Tuning a minibinder against a Frankia head decoration protein

The target is a head decoration protein from an unclassified Frankia, or possibly one domain of it. Its sequence is: MRDAMTIYRVPEGPLNLNPNSQTFSKPEDHSWLRSADGTQYPISITLDYSLFGSTPFPGLIVRSGTVLGKVTASGKYGPYKSDASDGTQLPVGFLLATIDLTNGGLVTAGADSPAALLWRGAIVAAKVPQGTGSSATTPGALDSVATTFPTDLTAVSAVEAAVIQFLSHFKVL

The site combines a helical stretch near the C-terminus with neighboring loops and strands. Facing it is a three-helix minibinder of 73 residues, which starts as: SELQEEIKRLLRELVRALKNGQPPDPEKMARLKETIEAFGNKYPDNAAGRFISRLSLRLYQSIVALWEAQASQ

Modelled complex:
Amino acid sequence: MRDAMTIYRVPEGPLNLNPNSQTFSKPEDHSWLRSADGTQYPISITLDYSLFGSTPFPGLIVRSGTVLGKVTASGKYGPYKSDASDGTQLPVGFLLATIDLTNGGLVTAGADSPAALLWRGAIVAAKVPQGTGSSATTPGALDSVATTFPTDLTAVSAVEAAVIQFLSHFKVL
Amino acid sequence: SELQEEIKRLLRELVRALKNGQPPDPEKMARLKETIEAFGNKYPDNAAGRFISRLSLRLYQSIVALWEAQASQ
Repeated sequence: MRDAMTIYRVPEGPLNLNPNSQTFSKPEDHSWLRSADGTQYPISITLDYSLFGSTPFPGLIVRSGTVLGKVTASGKYGPYKSDASDGTQLPVGFLLATIDLTNGGLVTAGADSPAALLWRGAIVAAKVPQGTGSSATTPGALDSVATTFPTDLTAVSAVEAAVIQFLSHFKVL
Repeated sequence: SELQEEIKRLLRELVRALKNGQPPDPEKMARLKETIEAFGNKYPDNAAGRFISRLSLRLYQSIVALWEAQASQ
């Protein structure tokens, strides 16, 4: 009954801007969340479509639970890339709801999208998107880790701040 | 948790020492490494726990490398 009260036919999400889609998505798989903590007050963000390649994100579908980083210069968000230097090498949280950057195929090259950032909560490690194979650099994957270390104090301070933010905002259960 | 607070305290102290051009305390460096390892072992199923452990170890290695570069000048 509640879904019949909305103006769009996709599962409820904070920023679904494709109300005319005839494709009914399956319900969001939030098994990667241990609790509802953090889901009531996500931060509104903009995803930079150009940071999401079609190889790591087939169909330009960005699944919920993807680890996100913030691009310092633009303030937009991309997938966490452990070897990046644009700011996305510093994780800030998780994508709350799955986003189709092609808007149901209407923009095949993709376009920037509003989205919701989960910046606090308790996360099940095994249930968020994982990297493929043994790659330590898979974008947006929890298991992506850098093979290089920060080489200057500014970079060290940025990593320190990211660690402290995660220690402060995400429950370790 | 107590491990989370210890990691935060040690990282702040060691990075502050680097920013002030001072040697990081070897006992605090050893304690940080031990605490990061204990944290990762205690919370293997938690994404934030695994992620924090990996980021903290990366930061530990950066502190070592930067101090060694400073000390060799």

All structures and outcomes here are computed, and none comes from an assay. Each design adds mutations, always on the binder, to the best sequence so far, which we call the template.

The first design combines K8→Y and R58→Q. K8, on helix 1, rests against the target's I164 and L167, while R58, on helix 3, lies along A146, F149 and P150. This binder is predicted to underperform the template. The model cannot place it reliably, so there are no new contacts to explain the loss.

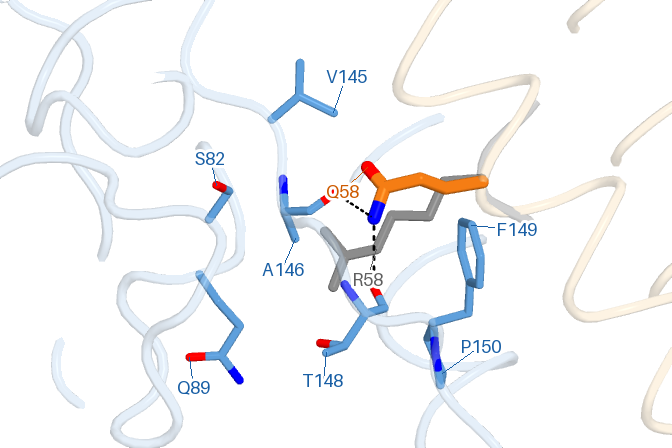
R58→Q near target A146, F149 and P150, with the old side chain gray, the new one orange and target residues blue. These views use one predicted model apiece and draw its polar contacts as dashes; the text counts only contacts that most of the models share.

L59→K changes a helix 3 leucine that sits against the target's V156, V159 and E160. Against the target, this variant is predicted to perform far worse than the template. No trustworthy pose emerges. Although E160 offers an opposite charge, burying a lysine beside two valines probably costs too much.

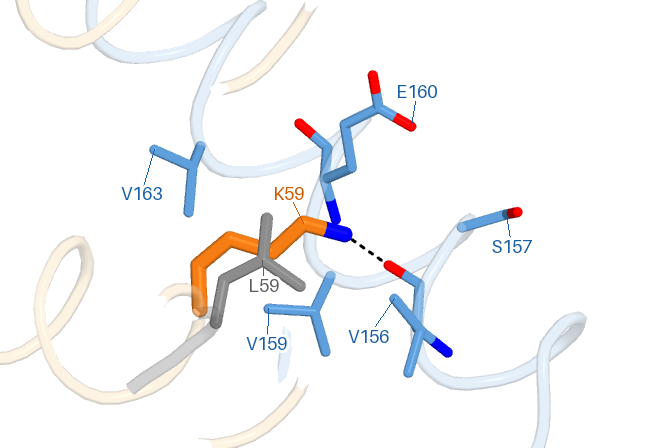
L59→K with target V156, V159, E160 and V163.

F51→L and L55→N come together on helix 3. F51 touches the target's Y80, P91, L142 and F166, and L55 touches P91 and V163. The variant's affinity is estimated to be higher than the template's, so it becomes the new template. L51 meets V67, Y80 and P91, while N55 donates or accepts a hydrogen bond at Y80. A smaller hydrophobe and a polar partner for the tyrosine may suit this pocket, though their contributions cannot be separated.

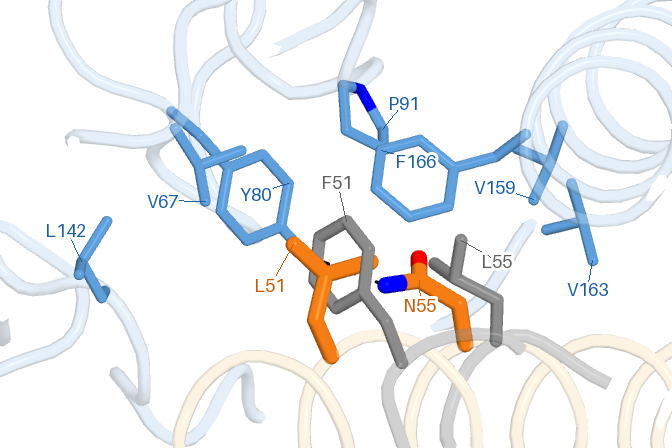
F51→L and L55→N with target V67, Y80, P91, L142 and F166.

Next are Q4→M and A47→V. Q4, on helix 1, contacts the target's L167 and V172 and hydrogen-bonds to the backbone of F170 and V172; A47, in a loop, touches L142. Given these mutations, the variant is expected to fall short of the template. V47 adds Q130 and D143, but M4 keeps only L167, and the binder's F39 and Y43 lose V172. Methionine cannot replace the amide's hydrogen bonds, which may loosen this edge.

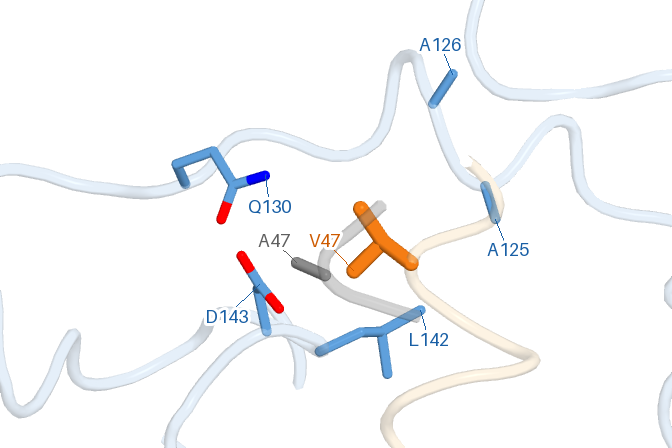
A47→V with target Q130, L142 and D143.

K8→M is paired with N46→H. K8 now hydrogen-bonds to the target's S168 as well as touching I164 and L167, and the loop residue N46 lies against A125 and A126. The predicted effect on binding is neutral, and the template stays. M8 touches all three of lysine's partners without the hydrogen bond, and H46 keeps both alanines. Preserved packing may be enough here.

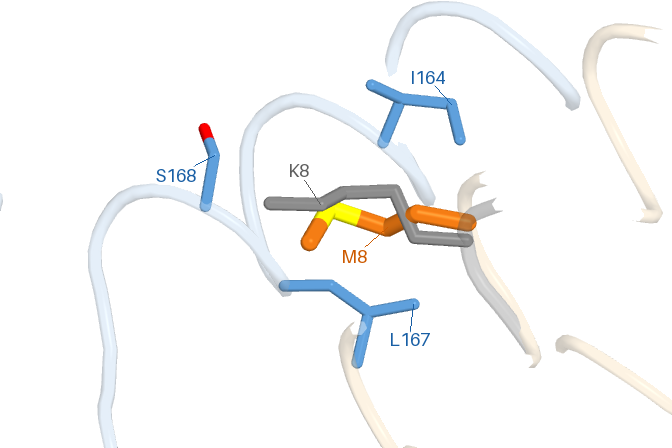
K8→M with target I164, L167 and S168.

R58→W and L66→I both alter helix 3. R58 touches the target's A146 and F149 and hydrogen-bonds to the T148 backbone; L66 covers T151, D152 and V156. Placed in the template, the pair shifts predicted binding unfavorably. Yet W58 keeps the hydrogen bond and reaches further, to P150 and V159, and I66 retains leucine's partners. Elsewhere, the binder's Q4 loses its packing on V172 and R50 leaves D143. The local contacts do not explain the result.

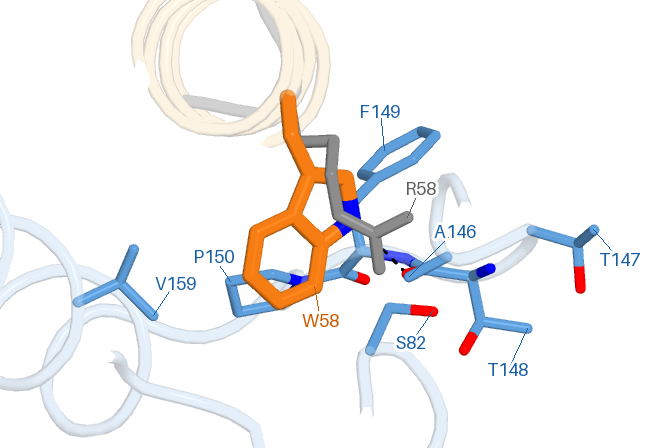
R58→W with target A146, T148, F149, P150 and V159.

R58→L changes that arginine alone, with its grip on target A146, F149 and the T148 backbone. This binder is predicted to underperform the template. Leucine keeps the packing but cannot make the hydrogen bond. That may matter, but the tryptophan design kept the bond and also fell short, so arginine's charge or flexibility may count too.

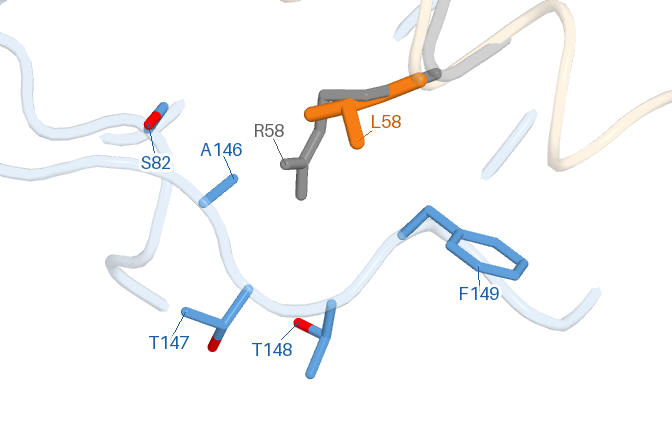
R58→L with target A146, T148 and F149.

I7→R and F39→R replace residues on helices 1 and 2 that touch the target's L167 and V172, respectively. The variant is predicted to perform far worse than the template. Its placement is too uncertain to read contacts from. Both mutations put charge against hydrocarbon, and either could also disturb the binder's own fold.

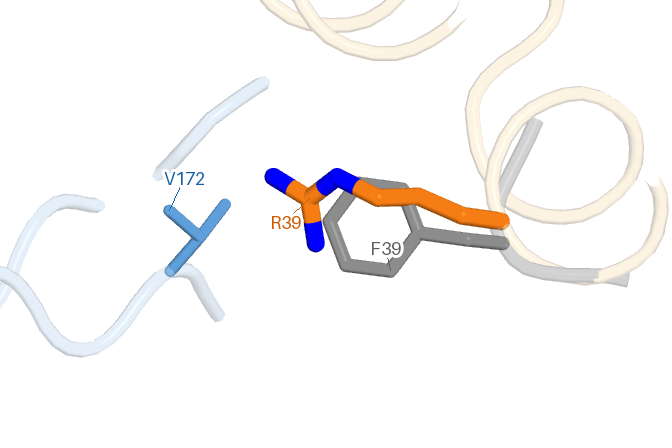
F39→R beside target V172, with the variant laid onto the earlier design's pose.

A65→P and L66→Y sit late in helix 3, where A65 touches the target's F149 and L66 covers T151, D152 and V156. Affinity is estimated to be lower than the template's. P65 makes no lasting contact, Y66 touches only L153, and the binder's S62 loses its hydrogen bond to the P150 backbone. Proline may distort the helix, or tyrosine may be too bulky.

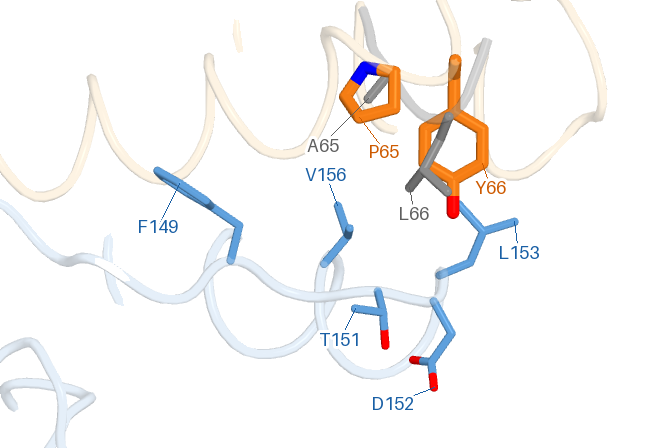
A65→P and L66→Y with target F149, T151, D152, L153 and V156.

R12→E reverses the charge of a helix 1 residue lying on the target's I164. The variant is expected to fall short of the template in binding. E12 still touches I164, so charge is a plausible cause: the target's E160 is nearby and would repel a glutamate.

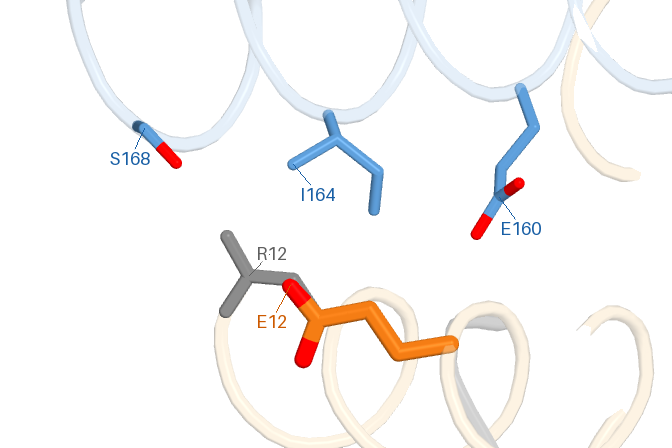
R12→E with target E160, I164 and S168.

S56→A removes a hydroxyl from a helix 3 residue that only grazes the target's V163. The predicted effect is favorable, and this becomes the template. A56 is just as marginal a contact, and small gains and losses elsewhere offer no clear explanation. Alanine favors helices more than serine does, so it may steady the binder itself.

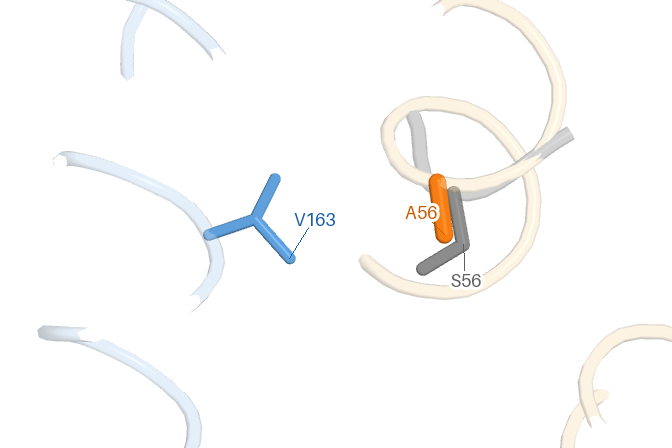
S56→A beside target V163.

L51→M and Q61→E follow, both on helix 3. L51 touches the target's V67, Y80 and P91, and Q61 touches F149. Placed in the template, they shift predicted binding favorably, and both are kept. M51 holds leucine's partners and regains L142 and F166, while E61 stays on F149. The binder's A48 also gains a backbone-to-backbone hydrogen bond with A125. Flexible methionine plausibly fills the pocket better, though E61 may contribute.

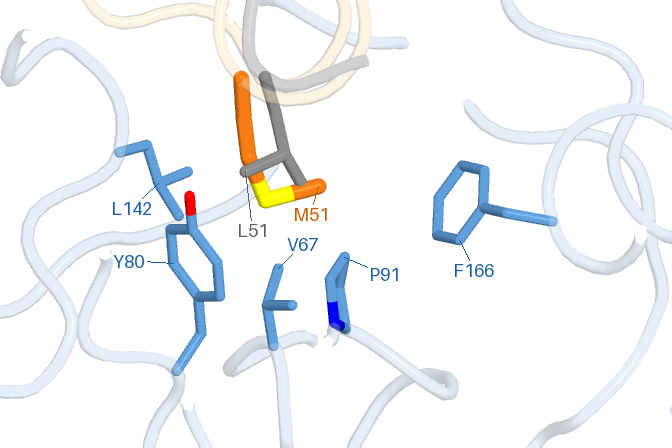
L51→M with target V67, Y80, P91, L142 and F166.

P44→E changes a loop proline that touches the target's A126, and L66→A shortens the leucine covering T151, D152 and V156. This binder is predicted to underperform the template by a wide margin. E44 finds no stable partner, A66 reaches only T151, and the binder's Y43, A47 and A48 lose their interactions with A125 described by packing or, for A48, a hydrogen bond. A looser loop and lost hydrophobic cover could both be responsible.

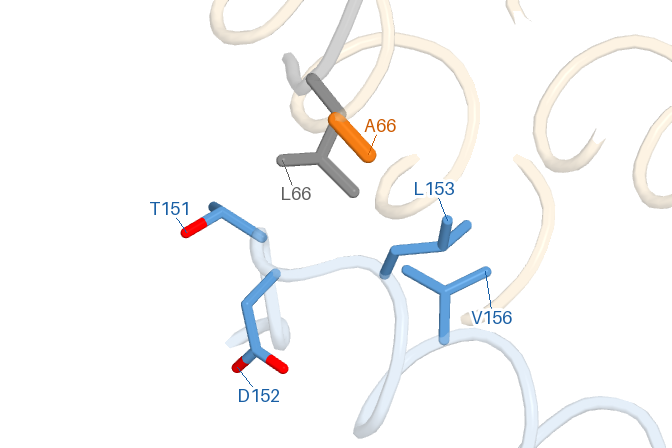
L66→A with target T151, D152, L153 and V156.

I7→M and L59→R alter the isoleucine on the target's L167 and the leucine on V156, V159 and E160. The variant is predicted to perform far worse than the template, and the model settles on no reliable pose. M7 cannot be cleared, but the outcome echoes L59→K and suggests that this patch rejects a positive charge.

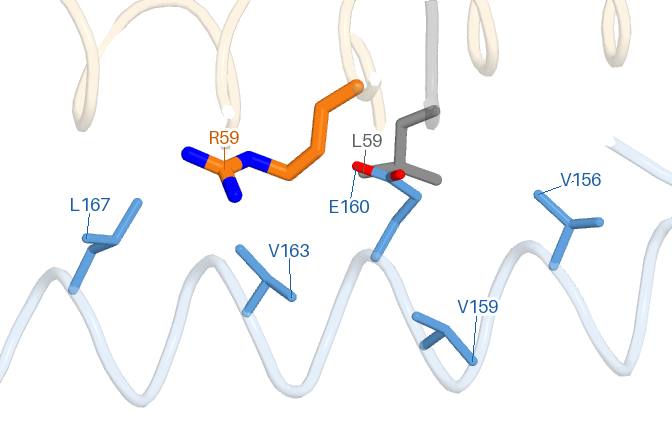
L59→R with target V156, V159, E160 and V163.

R12→E returns, this time with D45→N. R12 lies on the target's I164, and the loop residue D45 sits near the like-charged D143. Affinity is estimated to be far lower than the template's, with no dependable pose. Any relief of repulsion at D143 fails to rescue the design. R12→E was unfavorable alone, but on an earlier template, so the larger drop cannot be assigned to D45→N.

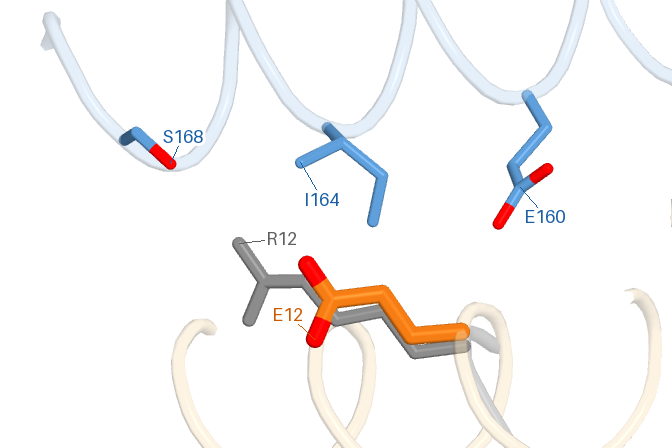
R12→E with target E160, I164 and S168.

K8→R swaps the lysine that touches the target's I164, L167 and S168 and hydrogen-bonds to S168. The variant is expected to fall far short of the template. R8 retains only I164, and the binder's A48 loses its hydrogen bond to A125, although R50 gains a salt bridge with D143. Since the methionine design held level, a slender side chain seems to matter more here than charge.

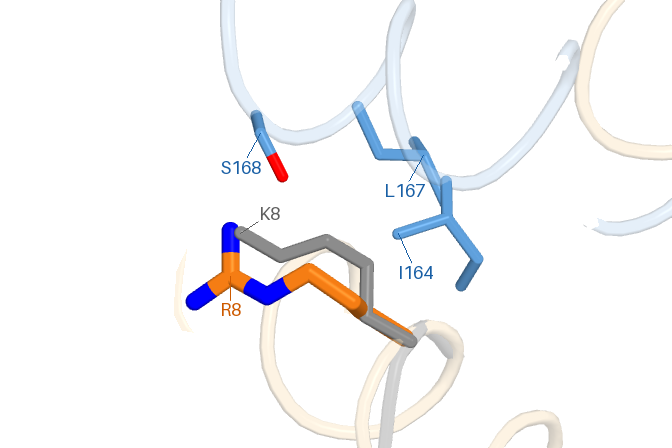
K8→R with target I164, L167 and S168.

The best design overall carries F51→M, L55→N, S56→A and Q61→E. It is predicted to bind far better than the start, with a confidently modelled interface. Its sequence is: SELQEEIKRLLRELVRALKNGQPPDPEKMARLKETIEAFGNKYPDNAAGRMISRNALRLYESIVALWEAQASQ

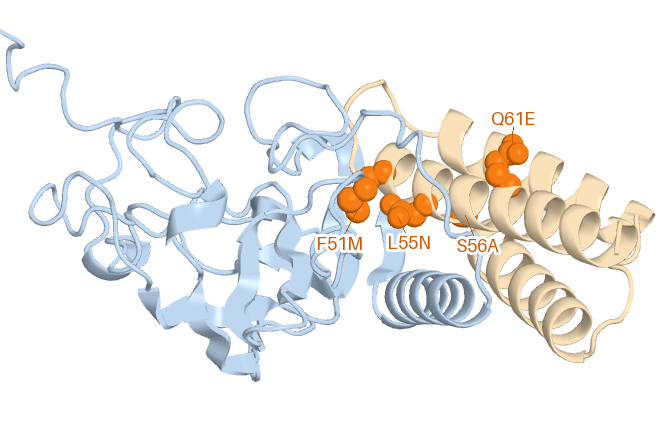
The final complex, with the target pale blue, the binder pale orange and side chains that differ from the start as orange spheres.

The predictions favor a binder whose helix 3 carries a hydrophobic center with polar anchors. That means a flexible hydrophobe at 51 for the target pocket of V67, Y80, P91, L142 and F166, asparagine at 55 for Y80, arginine at 58 for the loop around T148, and leucine at 59 against V156 and V159. Alanine is preferred to serine at 56. Leucine at 66 looks worth keeping, though it was never changed alone.

Along the other edge, the predictions favor an amide at binder position 4 for the target's strand backbone, hydrophobes at 7 and 39 for L167 and V172, a slender chain at 8 and arginine at 12, with the loop around 44 to 48 held against A125. They argue against positive charge on the hydrophobic patches, glutamate at 12, bulky ends at 8 and possibly proline in helix 3. Neither extra contacts nor a conserved charge guarantees better predicted binding.